# Exploring antibody substitutions against DnaJ

The target is the chaperone protein DnaJ from Cyanophyceae.

Target sequence: MFTRDKMNILSEITISYLQAILGCTVAVDTVDGEQELSIPAGTQPNTILTLENLGVPKLGNDAIRGDHLITVKVDIPTRINAEERDLLEKLAHIKGQSHGKGGLEGFLGSLFHK

Starting antibody Fv, numbered sequentially along each chain (H: marks heavy, L: light, and target residues have no prefix): VH: EVQLVESGGGLIQPGGSLRLSCAASGFTFSKYAMSWVRQAPGKGLEWVSVIWVSGKTNYADSVKGRFTISRDNSKNTLYLQMSSLRAEDTAVYYCARGLKRKESYWGQGTMVTVSS VL: DIQMTQSPFTLSASVGDRVTITCRASQSVFGKLNWYQQKPGKAPKLLIYAADTLQSGVPSRFSGSESGTDFTLTISSLQPEDFATYYCQQRYFAPSTFGQGTKVEIK

Here is the predicted structure of the unmutated complex.
């Protein structure tokens, strides 16, 4: 879905939290068709990525165009399976952020931090 | 009228090389991403490669390192250079234009047979 | 590569039947999923893009839906011209991938 702000075209793309951390390459729609968009590793939520010169052409001079501005939305899963939880808990332990089973507030994890 | 016409298919021995071409007409070729998709006899569709408007490329793992997609915008032609061909590369190879404004166009395909 | 798993692989149906084909993505593709119809000896034809949006010129008996990573193509009343093979394709990741296909055969 596109919207317009002066000569710029605005859209959003949703990526996973892993894509935001690790980086990725995805296809996005533009008024000139599908384009490749590279998402840098470490991209923050609501970062605006620019596809230069893919916006609205200036009236009377098609050589001058605005940009296509893409706001990055990051999806944080609300449900994870046991394997995913195990891997995330291991990562949290490595970073000194251990959490217990049963979500981010695991009962045992809370007890050990005191 | 949008047309995509593949050519260059044929019979080749394993380990051989072959270059496919796709002649495009009826649209501004340089403004579209272009893809190759293949289909082994009696099997499903398998995406092979894309070349973006920027010139960047992506490949399926099954062909990475062996196939090279390229384009010549002045000739409105898409290419697929295939090397180190294997029996499992036997397929009809389709040229497909990237989607724009809900439009999808495919060629009729060219057959590549890799056999001893 | 992301895996697209279609089911069933083969489906027998009669004219007038309601037909449902499913496609599951191994990762979120955020609605960037197409459905194609292919008849023997022909290139695939786009039916549905963006998971649920009907391509121009495609009969309204075709529809698509999504729930998470599960996608469904439905033909509400199968017609003789609908006997074909159907493929899903994700277009979110580069590289793109197709499902294995579902052949719809006359009963």
């Amino acid at each position: 879905m596109f919207t317009r702000d002066k000569m710029n075209i605005l859209s959003e793309i949703t990526i996973s939290y892993l894509q935001a951390i690790l980086g990725c390459t995805v296809a996005v729609d533009t008024v000139d068709g599908e384009q490749e968009l590279s998402i840098p590793a470490g991209t923050q939520p609501n970062t605006i990525l620019t596809l230069e010169n893919l916006g609205v052409p200036k009236l009377g001079n098609d050589a001058i165009r605005g940009d296509h501005l893409i706001t990055v939305k990051v999806d944080i899963p609300t449900r994870i399976n046991a394997e995913e939880r195990d891997l995330l808990e291991k990562l949290a332990h490595i970073k000194g952020q251990s959490h217990g089973k049963g979500g981010l507030e695991g009962f045992l994890g809370s007890l050990f931090h005191k | 009228e949008v047309q995509l016409v593949e050519s260059g298919g044929g019979l080749i021995q394993p380990g051989g090389s072959l270059r496919l071409s796709c002649a495009a007409s009826g649209f501004t070729f340089s403004k579209y991403a272009m893809s190759w998709v293949r289909q082994a006899p009696g099997k499903g569709l398998e995406w092979v490669s894309v070349i973006w408007v920027s010139g960047k490329t992506n490949y399926a793992d099954s062909v990475k390192g062996r196939f090279t997609i390229s384009r010549d915008n002045s000739k409105n032609t898409l290419y697929l250079q295939m090397s180190s061909l294997r029996a499992e590369d036997t397929a009809v190879y389709y040229c497909a234009r990237g989607l724009k404004r809900k439009e999808s166009y495919w060629g009729q395909g060219t057959m590549v047979t890799v056999s001893s | 590569d992301i895996q697209m798993t279609q089911s069933p692989f083969t489906l027998s149906a009669s004219v007038g039947d309601r037909v449902t084909i499913t496609c599951r993505a191994s990762q979120s593709v955020f609605g960037k999923l197409n459905w194609y119809q292919q008849k023997p000896g022909k290139a695939p034809k786009l039916l549905i893009y963006a998971a649920d949006t009907l391509q121009s010129g495609v009969p309204s008996r075709f529809s698509g839906s999504e729930s998470g990573t599960d996608f469904t193509l439905t033909i509400s009343s199968l017609q003789p011209e609908d006997f074909a093979t159907y493929y899903c394709q994700q277009r979110y990741f580069a590289p793109s991938t197709f499902g294995q296909g579902t052949k719809v055969e006359i009963k």

All structures and outcomes here are a model's predictions and remain untested by experiment.

## H:Trp52Lys and H:Asn58Tyr

Problem: In CDR-H2, H:Trp52 lies against Glu34, Gln35 and Glu36, while H:Asn58 grazes Glu36. What happens with lysine and tyrosine?

Solution: The candidate is predicted to bind worse and is dropped. It cannot be placed reliably, so losing tryptophan's broad surface is only a possible cause.

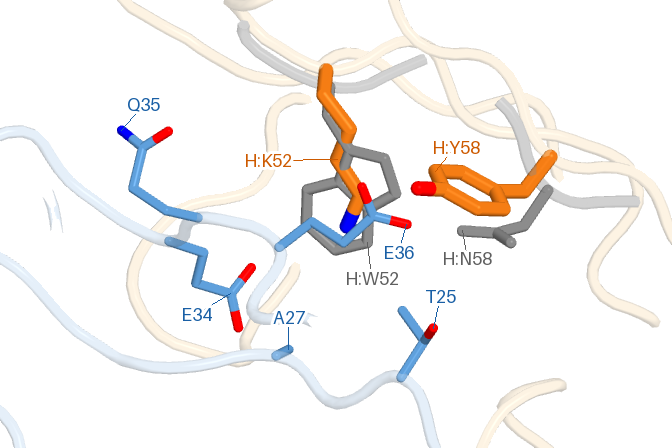
H:Trp52Lys and H:Asn58Tyr overlaid on the starting pose near Glu34 to Glu36, with old side chains gray, new ones orange and target residues blue. Each close-up shows one of several predicted models, with close polar atoms joined by dashes; the text follows the consensus of the predictions, so the two can differ.

## H:Ala33Phe, H:Ser54Ala and L:Arg91Tyr

Problem: H:Ala33 in CDR-H1 brushes Glu34, H:Ser54 in CDR-H2 has no stable contact, and L:Arg91 in CDR-L3 forms a salt bridge with Glu34. Do phenylalanine, alanine and tyrosine suit these sites?

Solution: Predicted binding is greatly reduced, so the start remains the current lead. No dependable structure emerges, though tyrosine lacks the charge to replace that salt bridge.

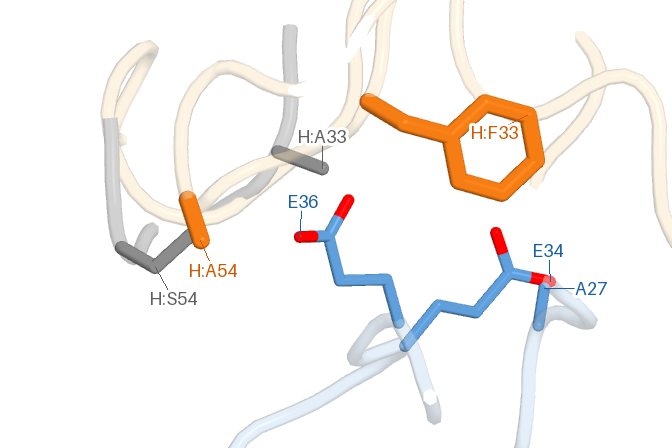
H:Ala33Phe and H:Ser54Ala with Ala27, Glu34 and Glu36.

## H:Val53Pro and L:Ala94Ile

Problem: H:Val53 in CDR-H2 rests on Gln35, and L:Ala94 in CDR-L3 just reaches Thr25. How do proline and isoleucine fare?

Solution: This is a far better predicted binder and becomes the current lead. H:Pro53 retains the Gln35 contact, while L:Ile94 packs against Thr25 and Val26 and forms a backbone hydrogen bond with Thr25. The larger side chain may steady its loop along this target strand, although neither substitution is tested alone.

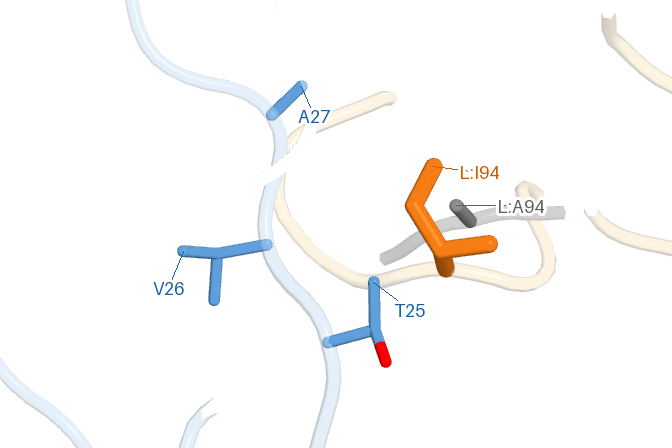
L:Ala94Ile beside Thr25, Val26 and Ala27.

## H:Asn58His and L:Ile94Gly

Problem: H:Asn58 skims Thr25 and Glu36, while L:Ile94 engages Thr25 and Val26. What do histidine and glycine do here?

Solution: The pair is predicted to be highly damaging and is discarded. The binding geometry is uncertain, but glycine removes a packing surface and may loosen the loop.

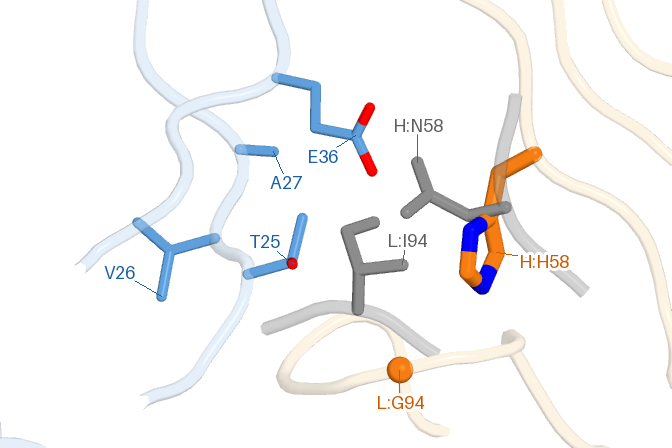
L:Ile94Gly and H:Asn58His with Thr25, Val26 and Glu36.

## H:Gly98Val and L:Phe93Ala

Problem: H:Gly98 in CDR-H3 grazes Glu34, and L:Phe93 in CDR-L3 leans on Gln19 and Val26. What if one grows to valine and the other shrinks to alanine?

Solution: The candidate is predicted to bind much worse than the current lead. H:Val98 gains nothing, and L:Ala93 scarcely reaches Thr25 and Val26. Elsewhere, H:Trp52, H:Pro53 and L:Gln27 lose contacts, which, with the missing ring, probably outweighs gains at L:Phe30 and L:Tyr92.

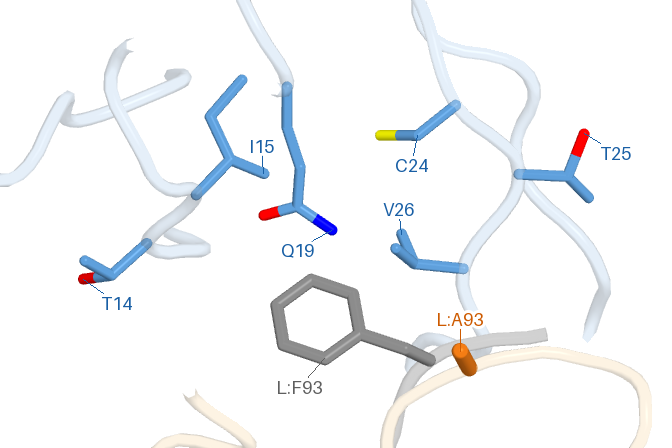
L:Phe93Ala near Gln19, Thr25 and Val26.

## H:Gly98Phe and H:Leu99Ile

Problem: These CDR-H3 neighbors touch Glu34 only lightly. How does the loop respond to phenylalanine and isoleucine?

Solution: The change is computed to be unfavorable and is not kept. H:Phe98 still only brushes Glu34, and H:Ile99 has no lasting contact. Hydrophobic bulk seems to offer little beside this acidic residue.

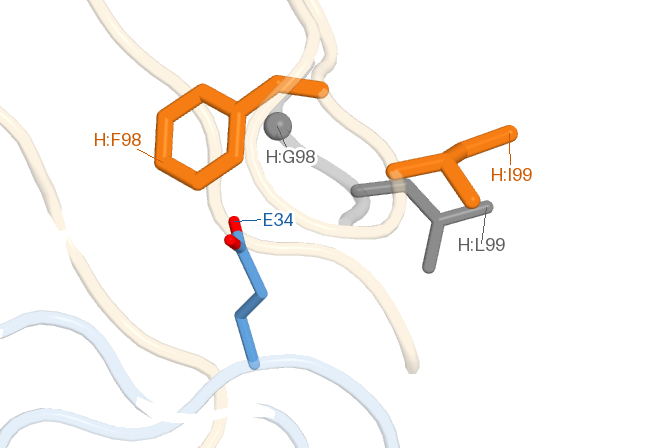
H:Gly98Phe and H:Leu99Ile near Glu34.

## H:Leu99Asp and L:Ser96Phe

Problem: H:Leu99 grazes Glu34, while L:Ser96 in CDR-L3 has no consistent target partner. What follows from aspartate and phenylalanine?

Solution: Predicted binding is improved, and both substitutions enter the current lead. H:Asp99 hydrogen-bonds to Glu34 through its backbone, which may explain how an acid is accommodated near another acid. L:Phe96 covers Ala27, whose small nonpolar side chain plausibly leaves room for a ring. L:Phe30 and L:Phe93 also extend their packing.

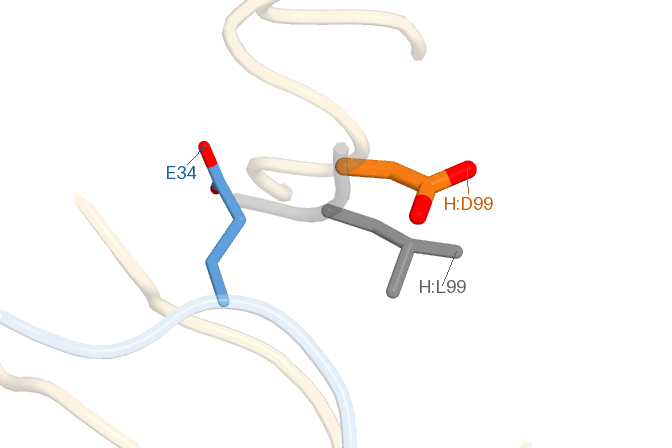
H:Leu99Asp beside Glu34.

## H:Asn58Asp and L:Phe30Leu

Problem: H:Asn58 skims Thr25 and Glu36, and L:Phe30 in CDR-L1 spans Thr14, Ile15, Ser16 and Asp75. Can aspartate and leucine take their places?

Solution: Predicted binding is sharply reduced, so the current lead stays. H:Asp58 puts negative charge near Glu36, L:Leu30 reaches only Ile13 and Thr14, and H:Arg101 loses its bond to Ala27. Repulsion and lost aromatic surface may both contribute.

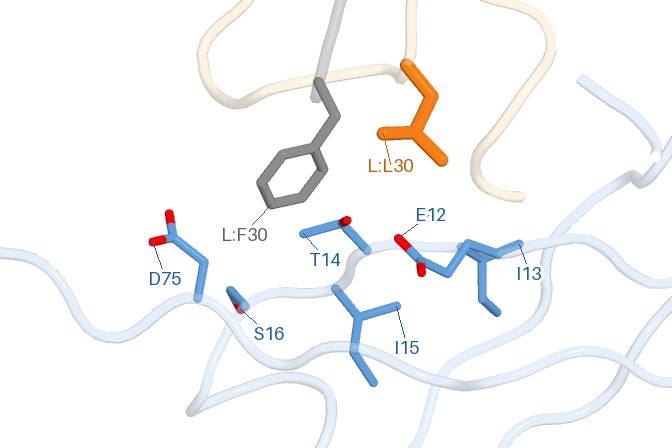
L:Phe30Leu with Ile13 to Ser16 and Asp75.

## L:Tyr92His and L:Ile94Leu

Problem: L:Tyr92 in CDR-L3 touches Val26 and hydrogen-bonds to the backbones of Thr14 and Ala27. L:Ile94 pairs with Thr25. How do histidine and leucine compare?

Solution: Predicted binding is essentially unchanged, and the current lead is retained. L:His92 keeps those bonds while trading Val26 for Ile13, and L:Leu94 reproduces isoleucine's contacts. Preserved backbone pairing probably explains the tolerance.

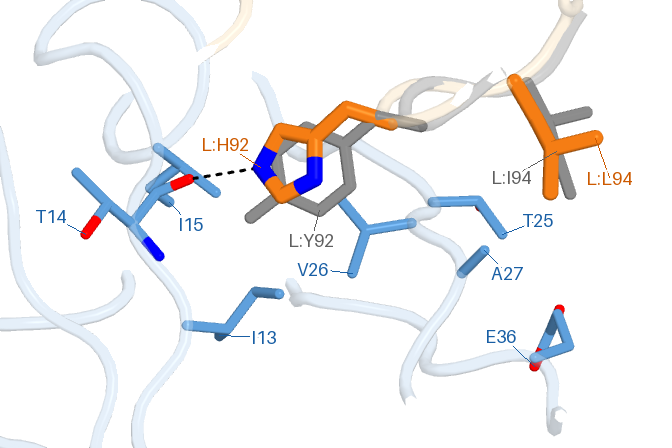
L:Tyr92His and L:Ile94Leu with Ile13, Thr14 and Thr25 to Ala27.

## H:Pro53Tyr, H:Arg101Lys and L:Phe93Ile

Problem: H:Pro53 rests on Glu34 and Gln35. H:Arg101 in CDR-H3 forms a salt bridge with Asp29 and hydrogen bonds with Ala27 and Glu34. L:Phe93 contacts Ile15, Gln19, Cys24 and Val26. What do tyrosine, lysine and isoleucine bring?

Solution: The result is a much poorer predicted binder and is set aside. H:Tyr53 shifts to target Leu54, H:Lys101 merely touches Asp29, and L:Ile93 keeps only Gln19 and Cys24. H:Asp99 loses its Glu34 bond, and L:Tyr92 changes partners. A weakened CDR-H3 polar network is one likely factor.

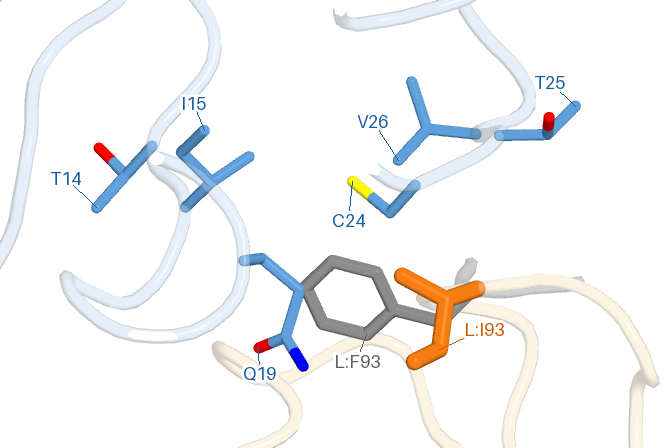
L:Phe93Ile among Ile15, Gln19, Cys24 and Val26.

## H:Trp52Leu and L:Gln27Ser

Problem: H:Trp52 covers Ala27 and Glu34 to Glu36, while L:Gln27 in CDR-L1 hydrogen-bonds to Gln19. How do the smaller leucine and serine perform?

Solution: They are computed to be strongly unfavorable and are left behind. Apparently both are too short: H:Leu52 misses Ala27, and L:Ser27 hardly meets Gln19. CDR-H3 also loses backbone bonds to Glu34, although CDR-H2 gains bonds to Gln35 and Glu36.

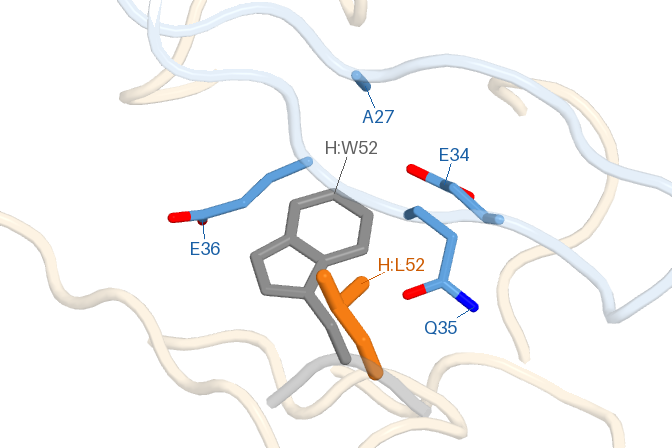
H:Trp52Leu with Ala27 and Glu34 to Glu36.

## H:Gly98Asp, H:Arg101Gly and L:Phe93Met

Problem: H:Gly98 borders Glu34, H:Arg101 links Ala27, Asp29 and Glu34, and L:Phe93 sits among Ile15, Gln19, Cys24 and Val26. What about aspartate, glycine and methionine?

Solution: This candidate is predicted to bind worse than the current lead. H:Asp98 likely repels Glu34, H:Gly101 retains only the backbone bond to Glu34, and L:Met93 gives up Ile15 and Val26. Any of these could be responsible.

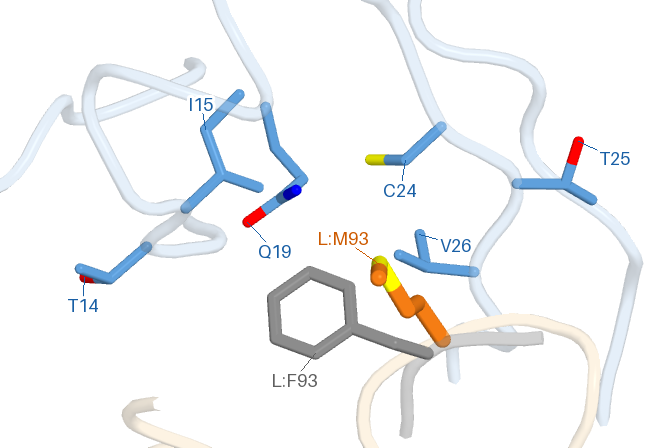
L:Phe93Met among Ile15, Gln19, Cys24 and Val26.

## H:Pro53Thr, H:Ser54Leu and L:Tyr92Val

Problem: H:Pro53 lies against Glu34 and Gln35, H:Ser54 brushes Gln35, and L:Tyr92 engages Thr14, Val26 and Ala27. What changes with threonine, leucine and valine?

Solution: The combination is predicted to be advantageous and becomes the current lead. H:Thr53 touches Gly33 and hydrogen-bonds to Gln35 and the backbones of Asp32 and Glu34. Unlike proline, threonine offers a backbone NH and a hydroxyl, which seem well suited to this exposed backbone. H:Leu54 meets Gln35 and target Leu54, and H:Asn58 bonds to Glu36.

L:Val92 keeps only the backbone pairing with Ala27, H:Arg101 loses its salt bridge, and L:Phe93 releases Ile15 and Cys24. The CDR-H2 gains plausibly outweigh these losses, but no substitution is isolated.

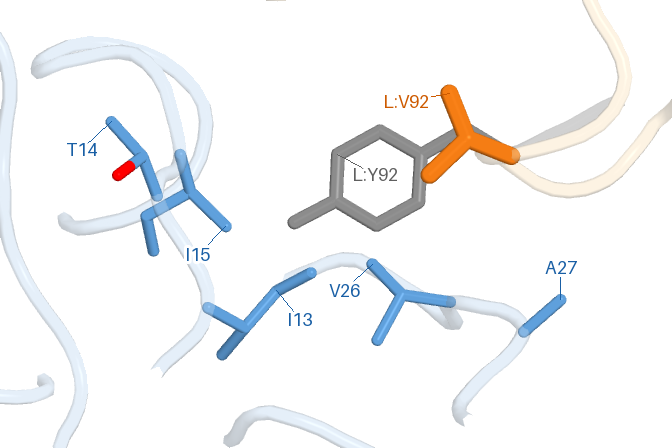
L:Tyr92Val near Thr14, Val26 and Ala27.

## H:Thr53Phe and L:Phe93Tyr

Problem: H:Thr53 bonds to Asp32, Glu34 and Gln35, while L:Phe93 contacts Gln19 and Val26. Do phenylalanine and tyrosine fit?

Solution: Predicted binding is reduced, and the current lead holds. H:Phe53 packs along Asp32 to Glu34 and target Leu54 without hydrogen bonding. That loss probably costs more than is gained by L:Tyr93 reaching Ile15 and Cys24 and H:Arg101 recovering its salt bridge.

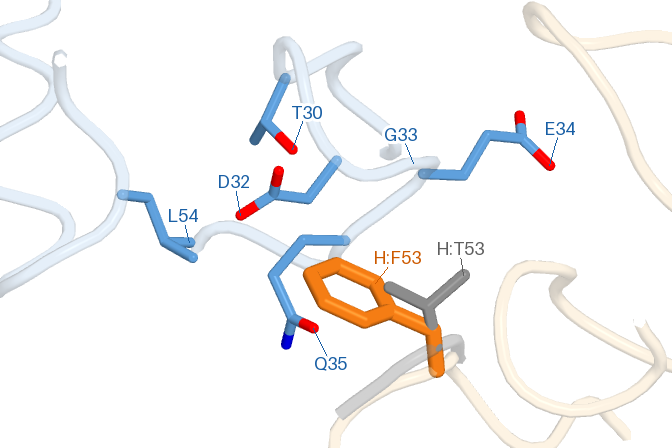
H:Thr53Phe with target Asp32 to Gln35 and Leu54.

## H:Leu54Asn and L:Phe93Leu

Problem: H:Leu54 rests on Gln35 and target Leu54, and L:Phe93 on Gln19 and Val26. What is the effect of asparagine and leucine?

Solution: The candidate is predicted to bind far worse and is dropped. H:Asn54 bonds to Gln35 but leaves target Leu54, while H:Thr53 loses its bond to Gln35 and H:Asn58 its bond to Glu36. L:Leu93 keeps the ring's partners and adds Cys24, so the contacts point tentatively to CDR-H2.

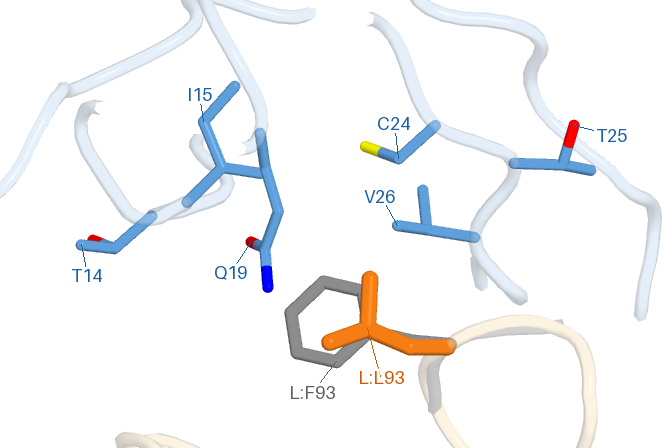
L:Phe93Leu near Gln19, Cys24 and Val26.

## H:Leu54Trp and L:Gln27His

Problem: H:Leu54 contacts Gln35 and target Leu54, and L:Gln27 bonds to Gln19. How do tryptophan and histidine fare?

Solution: They make a poorer predicted binder and are not adopted. H:Trp54 keeps leucine's partners, but L:His27 has no stable contact and H:Asn58 loses its Glu36 bond. The missing hydrogen bonds are a likely cause.

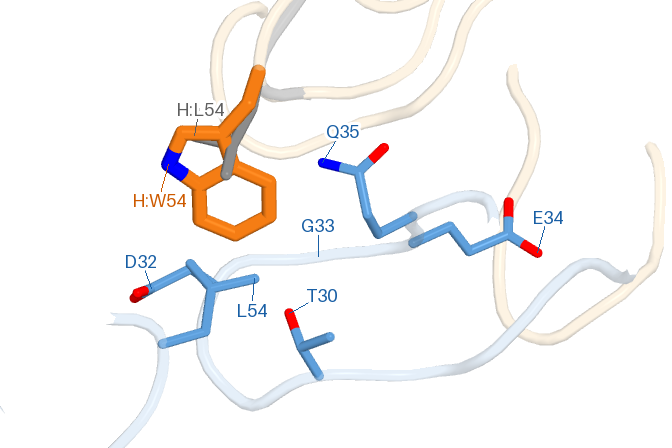
H:Leu54Trp near target Gln35 and Leu54.

## The final design

The best design carries H:Val53Thr (by way of proline), H:Ser54Leu, H:Leu99Asp, L:Tyr92Val, L:Ala94Ile and L:Ser96Phe. It is predicted to bind far better than the start, with a confidently modelled interface.

Final sequence: VH: EVQLVESGGGLIQPGGSLRLSCAASGFTFSKYAMSWVRQAPGKGLEWVSVIWTLGKTNYADSVKGRFTISRDNSKNTLYLQMSSLRAEDTAVYYCARGDKRKESYWGQGTMVTVSS VL: DIQMTQSPFTLSASVGDRVTITCRASQSVFGKLNWYQQKPGKAPKLLIYAADTLQSGVPSRFSGSESGTDFTLTISSLQPEDFATYYCQQRVFIPFTFGQGTKVEIK

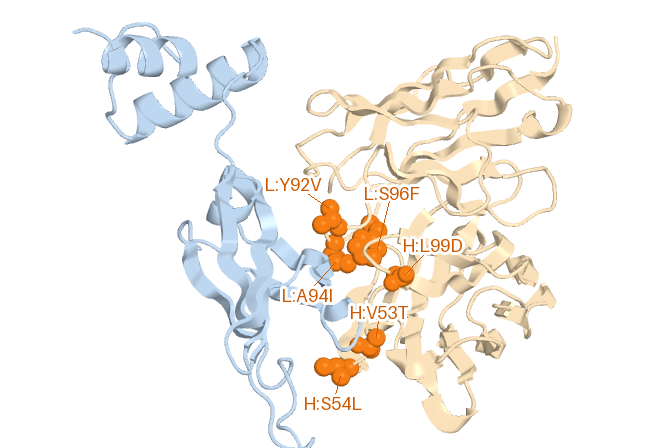
The final complex, with DnaJ pale blue, the antibody pale orange and substituted side chains as orange spheres.

## What DnaJ wants from a binder

The predictions favor backbone pairing with the target's strands, supported by hydrophobic packing. L:Val92 pairs with Ala27 and L:Ile94 with Thr25, and both positions allow some variety, with isoleucine or leucine suiting the latter. Across the site, small, polar H:Thr53 bonds along Asp32 to Gln35 beside the medium-sized, nonpolar H:Leu54.

They also favor rings at H:Trp52, L:Phe30, L:Phe93 and L:Phe96, and neutral amides at L:Gln27 and H:Asn58 for Gln19 and Glu36. Positive L:Arg91 and H:Lys56 complement Glu34 and Glu36, while H:Asp99 and H:Arg101 hold Glu34 through their backbones.

Because substitutions come in groups, single-position lessons are inferences. Still, the predictions argue against shrinking those rings, replacing H:Gly98 or H:Arg101, putting an aromatic residue in place of H:Thr53, or bringing acidic side chains close to Glu34 and Glu36.